# Side-chain replacements in an antibody Fv against neurofascin

The target was a fibronectin type-III domain of human neurofascin.

Target sequence: RPRDLELTDLAERSVRLTWIPGDANNSPITDYVVQFEEDQFQPGVWHDHSKYPGSVNSAVLRLSPYVNYQFRVIAINEVGSSHPSLPSERYRTSGA

Starting Fv, numbered sequentially along each chain: VH: EVQLVESGGGLIQPGGSLRLSCAASGLTIDFYDMSWVRQAPGKGLEWVSVLYKADITNYAGSVKGRFTISRDNSKNTLYLQMNSLRAEDTAVYYCAREPPRGGLDVWGQGTTVTVSS VL: DIQMTQSPSSLSASVGDRVTITCRASQSVINLLNWYQQKPGKAPKLLIYAASSLQSGVPSRFSGSGSGTDFTLTISSLQPEDFATYYCQQDYSSLPFTFGPGTKVDIK

The two are predicted to dock like this:
Amino acid sequence: RPRDLELTDLAERSVRLTWIPGDANNSPITDYVVQFEEDQFQPGVWHDHSKYPGSVNSAVLRLSPYVNYQFRVIAINEVGSSHPSLPSERYRTSGA
Amino acid sequence: EVQLVESGGGLIQPGGSLRLSCAASGLTIDFYDMSWVRQAPGKGLEWVSVLYKADITNYAGSVKGRFTISRDNSKNTLYLQMNSLRAEDTAVYYCAREPPRGGLDVWGQGTTVTVSS
Amino acid sequence: DIQMTQSPSSLSASVGDRVTITCRASQSVINLLNWYQQKPGKAPKLLIYAASSLQSGVPSRFSGSGSGTDFTLTISSLQPEDFATYYCQQDYSSLPFTFGPGTKVDIK
């Protein structure tokens, strides 16, 4: 599983998410899926945000303004998906 | 399955008012940012307004102060109240859904508003 | 306002051609640039979001590239159903969100 999720470049409606790749589990990681949770709307429910190549461990995420977010990352290889990472710290977006 | 259906368009004189509706099915509109986009006859697309799921609104400068976006969650319906209509407001009006990652990924078929004397 | 321009305004092409459409923003929108396809009498359809990410259900012959101010939509092998008008749109700033003027792709 991916680990040590970090949020940087905090902006009104975007954030940079960085993670440390987990073990490859005998197959190279082909993709990462970033998921988000919005406690104001569907607390505890995770949604897909975006998908990235396995060579990437950082991404800028566009988000909705004035929402409380947490993120988690799922690693994908030829045989399936990992357990999700532990959730990131919670971040509230702002807006114009 | 997921569907947006606009209604409420018609012919109106300058200075008049109309309220457009956008009924959603297969999705819950207060979980998404929702926009109105218009297209004048033979012209390109123009973004009109957004209602963010956190209940914040923004408007294009050409309609600010005259148009109001809103929703009724119990009816799963988005609205656009258009006041002080002008000839240049003549267009097909679309409602559209925006996920946080961006891009208007579900559109209605549009409703036509014609403003003329 | 962030001004969006597109080039060319129209083009004629044959089935099988590689088609390239460009979009330029008046200031950086990072990679927050979308592409839409619209056929006459129909609502627009999202093709590409975040400059290069393919929307679910969109054929792989469509691709997007660019960042900052200069962006490109490419159709690698034009198909009969691809004759339409294509719009770029920035969703970086909602004060306001803005569309390009469109590029019409016609049958040669």

All structures and outcomes were computational predictions of the interface, not measurements.

## 1. Variant VH D30Y

VH D30, in CDR-H1, only grazed target F41. Its replacement by tyrosine was expected to help, and the variant became the parent sequence. Y30 packed against F41, probably because an aromatic ring suited this nonpolar loop residue better than a carboxylate did.

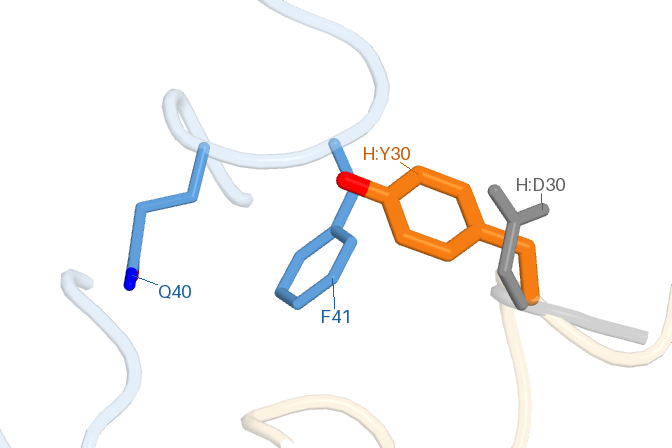
VH D30Y near target Q40 and F41, with the old side chain gray, the new one orange and target residues blue. Here and below, any dashes link polar atoms that lie close in one sampled model; the text counts only contacts that most of the models share.

## 2. Variant VH G102R

VH G102, in CDR-H3, had little contact with target R62. With arginine there, the model judged binding less likely, and the parent sequence was kept. The backbones of VH R102 and P99 gained hydrogen bonds to R62, VH R101 bonded to the target H49 backbone, and VL I30 packed on target V60. These gains did not explain the outcome.

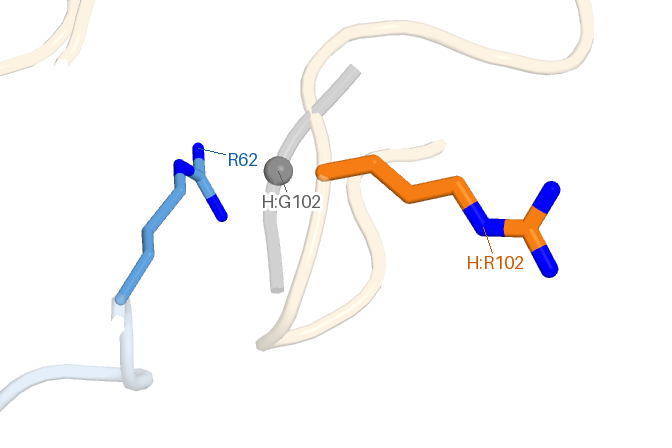
VH G102R beside target R62.

## 3. Variant VH K53S, E98D and VL D91Y

VH K53, in CDR-H2, formed a salt bridge with target E38 and lay against F41 and V67. VH E98 (CDR-H3) and VL D91 (CDR-L3) both paired with target R62. The replacements were expected to hurt severely and were discarded. No reliable pose emerged, perhaps because several charge pairs were disturbed at once.

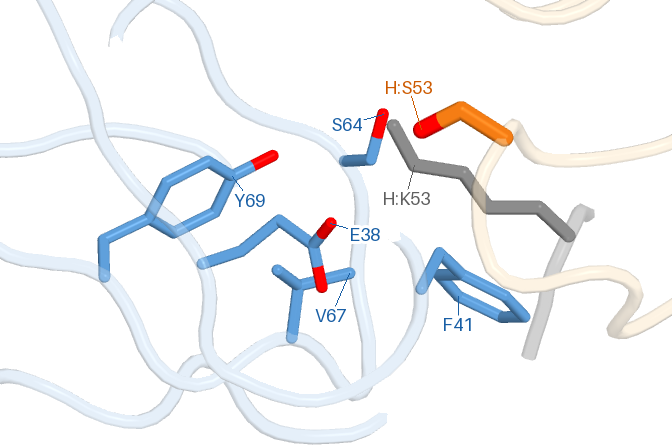
VH K53S among target E38, F41 and V67.

## 4. Variant VH Y52E, N58M and P100Q

VH Y52 hydrogen-bonded to target R13 and rested on R13 and P65, while VH N58 brushed target A96. VH P100 packed on target F36 and L63, its backbone bonding to R62. By the model, this variant was far less likely to bind, and it was dropped. It could not be placed confidently; lost ring packing was one possible cause.

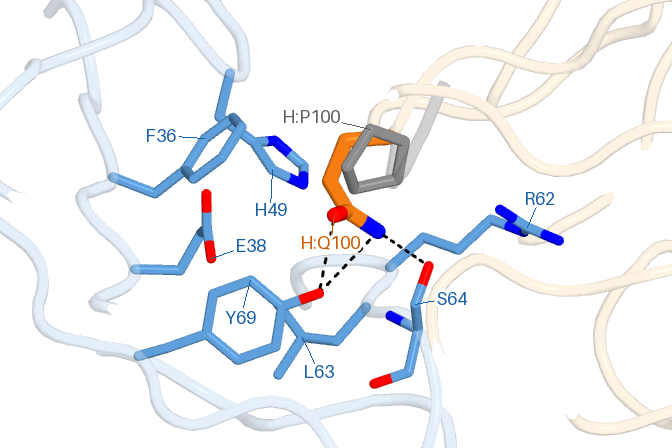
VH P100Q near target F36, R62 and L63.

## 5. Variant VH A54V, R101N and G102R

VH A54 packed on target Y66, VH R101 lay against target H49, and VH G102 skimmed target R62. Together the replacements made binding more likely in the model, giving a new parent sequence.

V54 reached F41 as well as Y66, N101 added a hydrogen bond to the H49 backbone, and the backbones of R102 and VH P99 bonded to R62. VH Y52 moved from target R13 to Y66, VH E98 gained a salt bridge to R13, and VL D91 lost its backbone bond to R62. Since G102R alone had been unfavorable, its partners probably mattered, whether through fuller packing or by removing the neighboring positive charge.

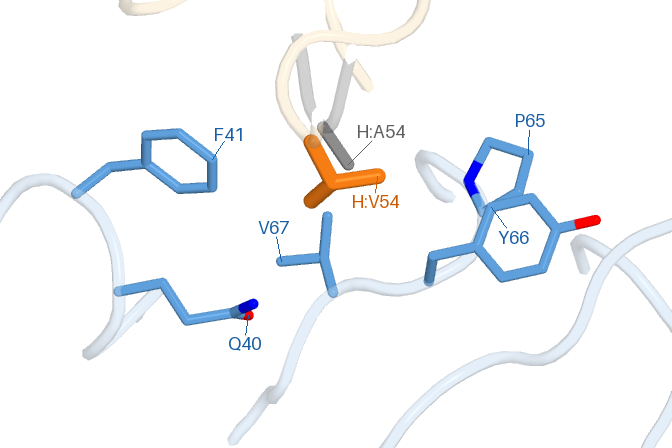
VH A54V near target F41 and Y66.

## 6. Variant VH P100S and VL I30S, Y92F, F97L

VH P100 packed on target F36 and L63 and made backbone hydrogen bonds with R62 and L63. The VL residues made only glancing contacts with the target: I30 with S14 and V60, Y92 with E12 and R13, and F97 with R13. The set was expected to help and was carried forward as the parent sequence.

S100 kept the backbone bonds and F36 packing, and added a hydrogen bond to target E38. VL F92 packed on target A11, and the VL S94 backbone bonded to E12, while VL S30 and L97 stayed peripheral. The serine hydroxyl plausibly suited E38, but no replacement was tested alone.

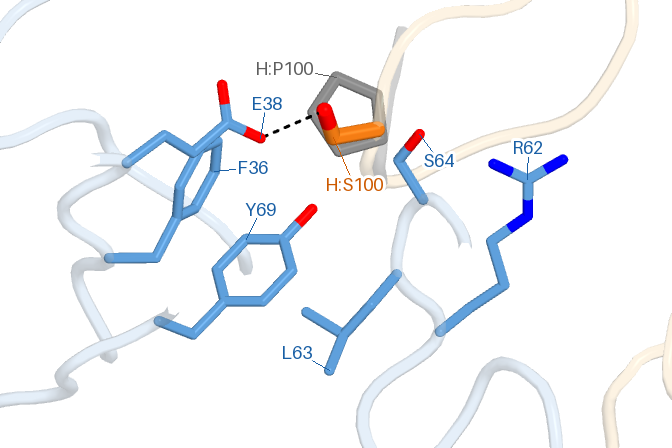
VH P100S near target F36, E38, R62 and L63.

## 7. Variant VH D33T and VL L32F, D91S

VH D33 hydrogen-bonded to target S64, VL L32 packed on target S14 and R62, and VL D91 paired with R62. Modelled binding became much less likely, so the parent sequence stood. No dependable pose was found. Removing an acid and adding bulk beside R62 may both have contributed.

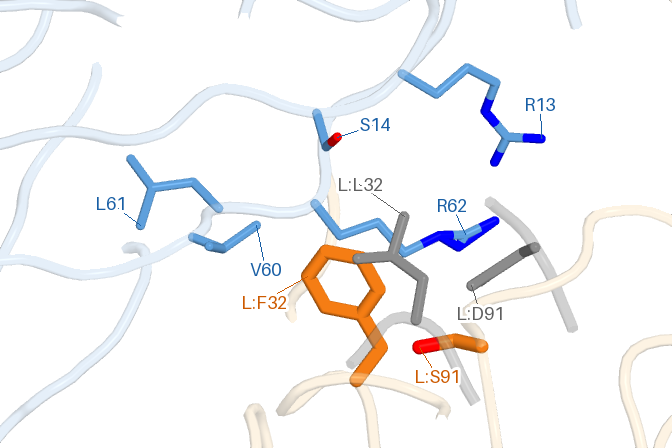
VL L32F and D91S near target S14 and R62.

## 8. Variant VH Y52R, E98V and G103S

VH Y52 packed on target P65 and Y66, VH E98 formed salt bridges with target R13 and R62, and VH G103 lay at the edge of R62. These replacements were expected to do considerable harm and were not kept. The pose was uncertain, possibly because an acid was lost and a positive charge added near the target's arginines.

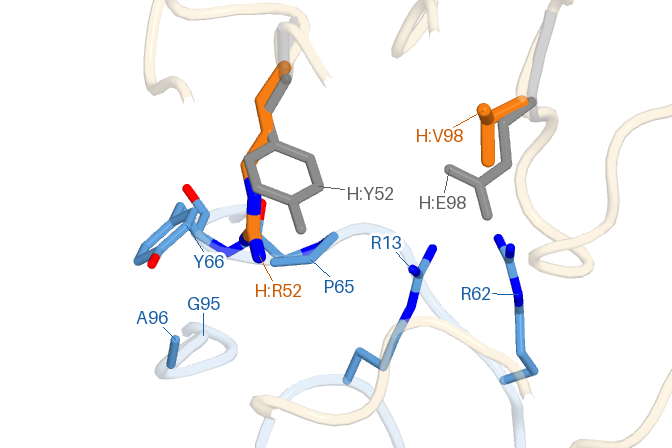
VH Y52R and E98V, laid onto the parent pose, near target R13, R62, P65 and Y66.

## 9. Variant VH Y30W, Y52F, P99E and VL S94Y

VH Y30 packed on target F41, VH Y52 on target P65 and Y66, and the VH P99 backbone bonded to target R62. VL S94 hydrogen-bonded to target E12 and the A96 backbone. The model rated this variant far less likely to bind, and it was set aside.

W30 only brushed F41, F52 traded Y66 for target R13, and E99 had no stable contact. Y94 packed on R13 and bonded to R62. VH E98 lost its R13 salt bridge and VH S100 its bond to target E38, suggesting that the central polar network had been disrupted.

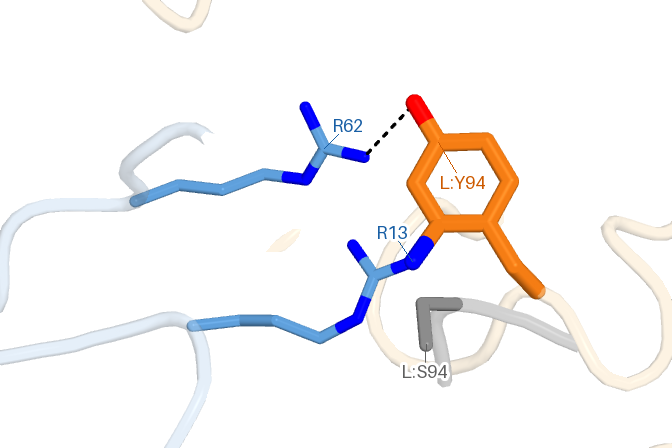
VL S94Y near target R13 and R62, with the old binder laid onto the new pose.

## 10. Variant VL D91Q

VL D91 formed a salt bridge with target R62. Glutamine in its place was expected to hurt, and aspartate was retained. Q91 still hydrogen-bonded to R62, but VH S100 lost its backbone bond with target L63, and VL S94 a bond to target E12. A neutral amide apparently could not stand in for the charge.

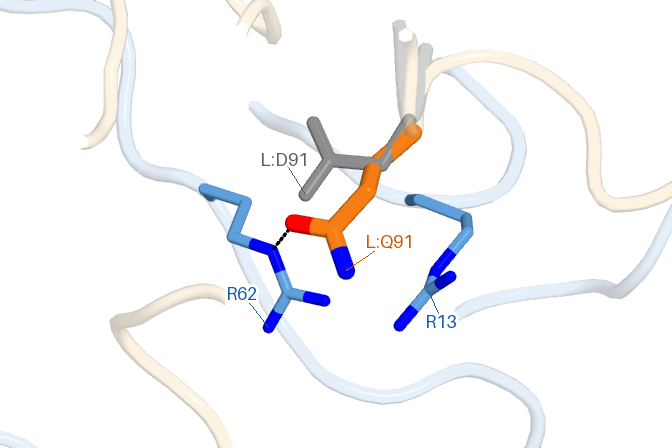
VL D91Q beside target R13 and R62.

## 11. Variant VH Y30D, D33V, V54E and S100P

VH Y30 and V54 packed on target F41, with V54 also on Y66. VH D33 bonded to target S64, and VH S100 to target E38, R62 and L63. Binding was much less likely by the model, leaving the parent sequence unchanged.

D30 and E54 gave up the aromatic patch, V33 only grazed S64, and P100 kept the backbone bonds but not the E38 bond. VH F31 also left target Q42. Acids probably suited this nonpolar surface poorly, although the causes could not be separated.

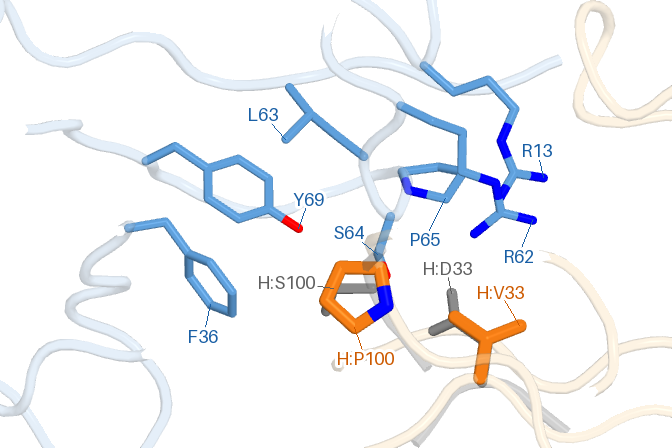
VH S100P and D33V near target F36, R62, L63 and S64.

## 12. Variant VH K53S

VH K53 paired with target E38 and packed on F41. This single replacement was expected to hurt greatly and was rejected. No credible pose remained. Serine lacked both the charge and the long aliphatic stem, so lysine probably served as an anchor through one or both.

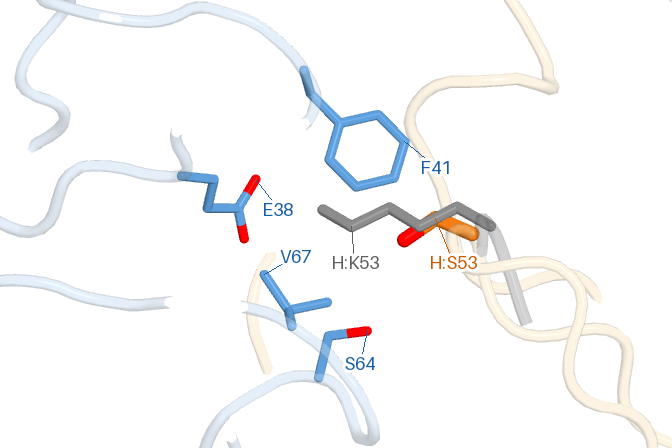
VH K53S, laid onto the parent pose, near target E38 and F41.

## 13. Variant VH Y52F, V54N, P99T and VL D91G

VH Y52 rested on target P65 and Y66, and VH V54 on target F41 and Y66. The VH P99 backbone and the VL D91 carboxylate engaged target R62. The model made binding far less likely, and the variant went no further.

The pose shifted. F52 packed on target R13 and P65, and N54 bonded to the Y66 backbone but left F41. T99 and G91 largely released R62, while VH E98 lost its R13 salt bridge and VH S100 its bond to target E38. New peripheral contacts apparently could not offset these losses.

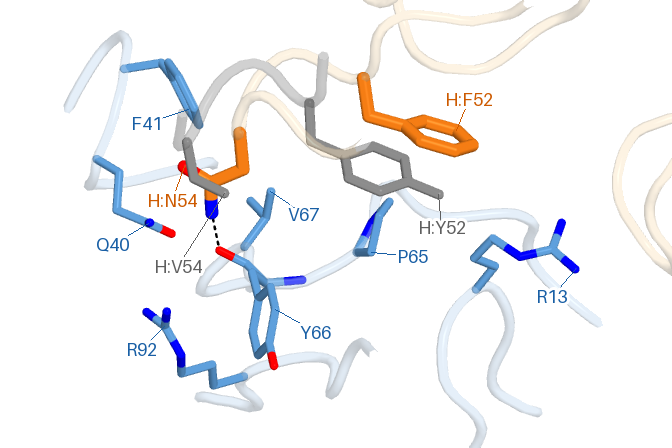
VH V54N and Y52F near target R13, F41, P65 and Y66.

## 14. Variant VH Y30F, Y52D and VL S93P

VH Y30 lay on target F41, VH Y52 on target P65 and Y66, and VL S93 brushed target E12. A large penalty to binding was expected, so none of the replacements was kept. The model found no trustworthy pose. Loss of the ring at VH 52 or a proline constraint in CDR-L3 could have been responsible.

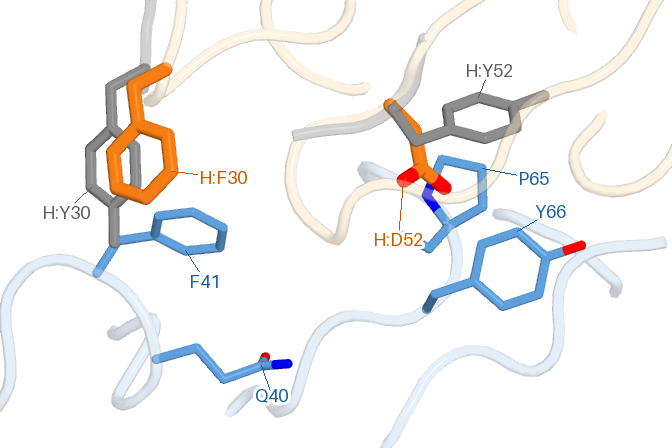
VH Y30F and Y52D, laid onto the parent pose, near target F41, P65 and Y66.

## 15. Variant VH I56V and VL S30I, S94W, L97Q

VH I56 packed on target Y66, and VL S94 bonded to target E12 and A96. VL S30 and L97 lightly touched target V60 and R13, respectively. The variant was much less likely to bind in the model and was discarded.

V56 kept Y66, I30 packed on V60, and Q97 stayed marginal. W94 bonded to E12 and the target G95 backbone and spread across P65, Y66 and A96. However, VH Y52, VL L32 and VL F92 lost packing on target Y66, S14 and A11, respectively, so the indole may have displaced existing contacts.

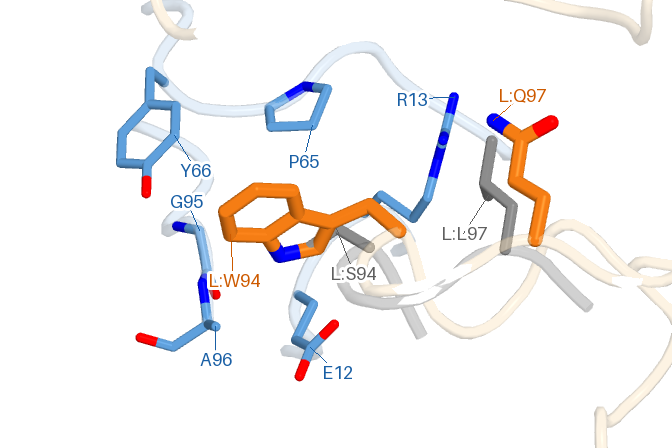
VL S94W and L97Q near target E12, R13, Y66 and G95.

## 16. Variant VH K53G and VL N31E, L95I

VH K53 engaged target E38 and F41, VL N31 skimmed target V60, and VL L95 packed on target A96. The combination was expected to hurt badly and was not adopted. E31 packed on V60, but G53 scarcely reached F41 and I95 had no lasting contact. VH S100 also lost target F36 and the E38 bond. Given variant 12, removing the lysine was a likely cause.

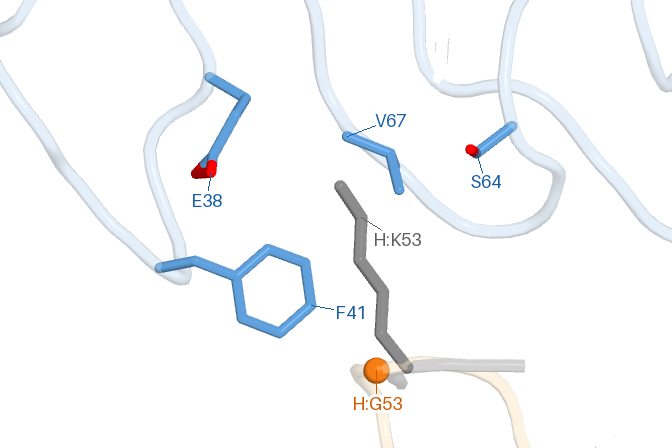
VH K53G near target E38 and F41.

## 17. Variant VH G103S and VL S30R, L32Y

VH G103 and VL S30 lay marginally against target R62 and V60, respectively, while VL L32 packed on target S14 and R62. By the model, binding was far less likely, and the parent sequence was retained. No pose was well supported. Every replacement added bulk, which may have crowded the region around R62.

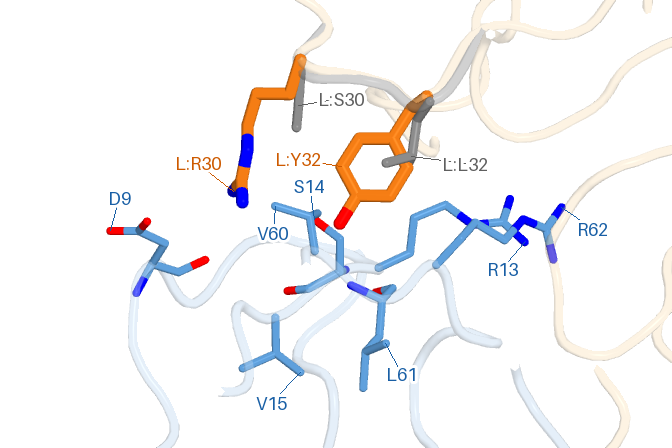
VL L32Y and S30R, laid onto the parent pose, near target S14, V60 and R62.

## 18. Variant VH E98R and VL S30A, L32G

VH E98 paired with target R13 and R62, VL S30 grazed target V60, and VL L32 packed on target S14 and R62. These replacements were expected to hurt substantially and were dropped. The complex could not be modelled confidently. R98 would probably have repelled the target's arginines, and G32 offered no side chain for packing.

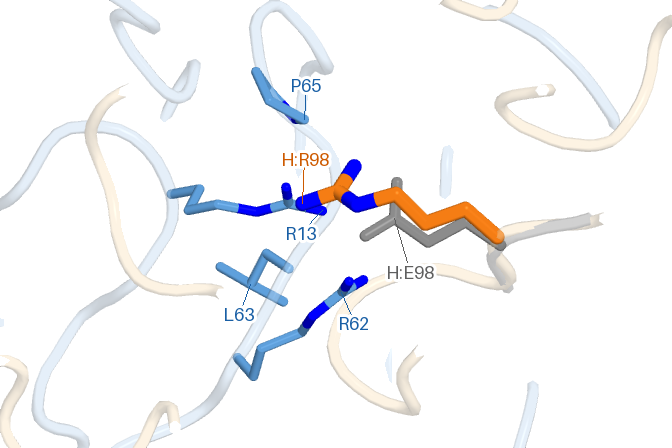
VH E98R, laid onto the parent pose, near target R13 and R62.

## Final design and target preferences

The best design was variant 6, carrying VH D30Y, A54V, P100S, R101N and G102R with VL I30S, Y92F and F97L. By the model, it was far more likely to bind than the starting Fv, although its interface was predicted with only moderate confidence.

Final sequence: VH: EVQLVESGGGLIQPGGSLRLSCAASGLTIYFYDMSWVRQAPGKGLEWVSVLYKVDITNYAGSVKGRFTISRDNSKNTLYLQMNSLRAEDTAVYYCAREPSNRGLDVWGQGTTVTVSS VL: DIQMTQSPSSLSASVGDRVTITCRASQSVSNLLNWYQQKPGKAPKLLIYAASSLQSGVPSRFSGSGSGTDFTLTISSLQPEDFATYYCQQDFSSLPLTFGPGTKVDIK

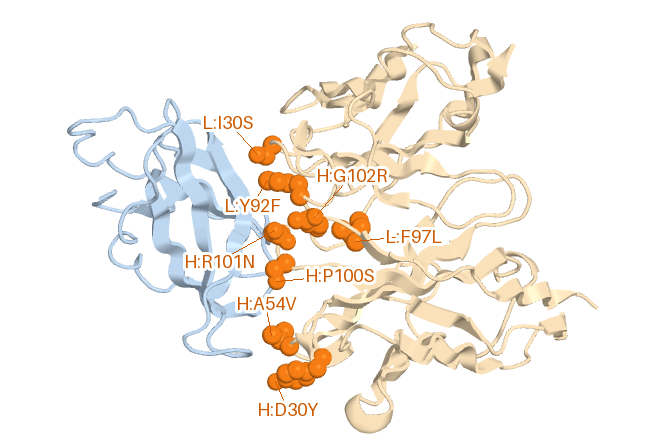
The final complex, with the target pale blue, the binder pale orange and side chains differing from the start as orange spheres.

The predictions favored complementary charges at the center: acids at VH 98 and VL 91 for target R62, with VH E98 also reaching R13, and lysine at VH 53 for target E38. Single replacements supported VH K53 and VL D91 directly. They also favored aromatic or aliphatic side chains over target F41, P65 and Y66, supplied by VH Y30, F31, Y52, V54 and I56, with Y30 tested alone.

On evidence from combined replacements, small polar residues suited VH 33, 100 and 101 and VL 94, facing target S64, E38, H49 and E12, respectively. Leucine suited VL 32 against target S14 and R62, and the CDR-H3 backbone bonded to R62 and L63. The predictions argued against removing or reversing the central charges, placing acids on the aromatic patch, or introducing rings at VL 32 or 94, even where a replacement brought new contacts.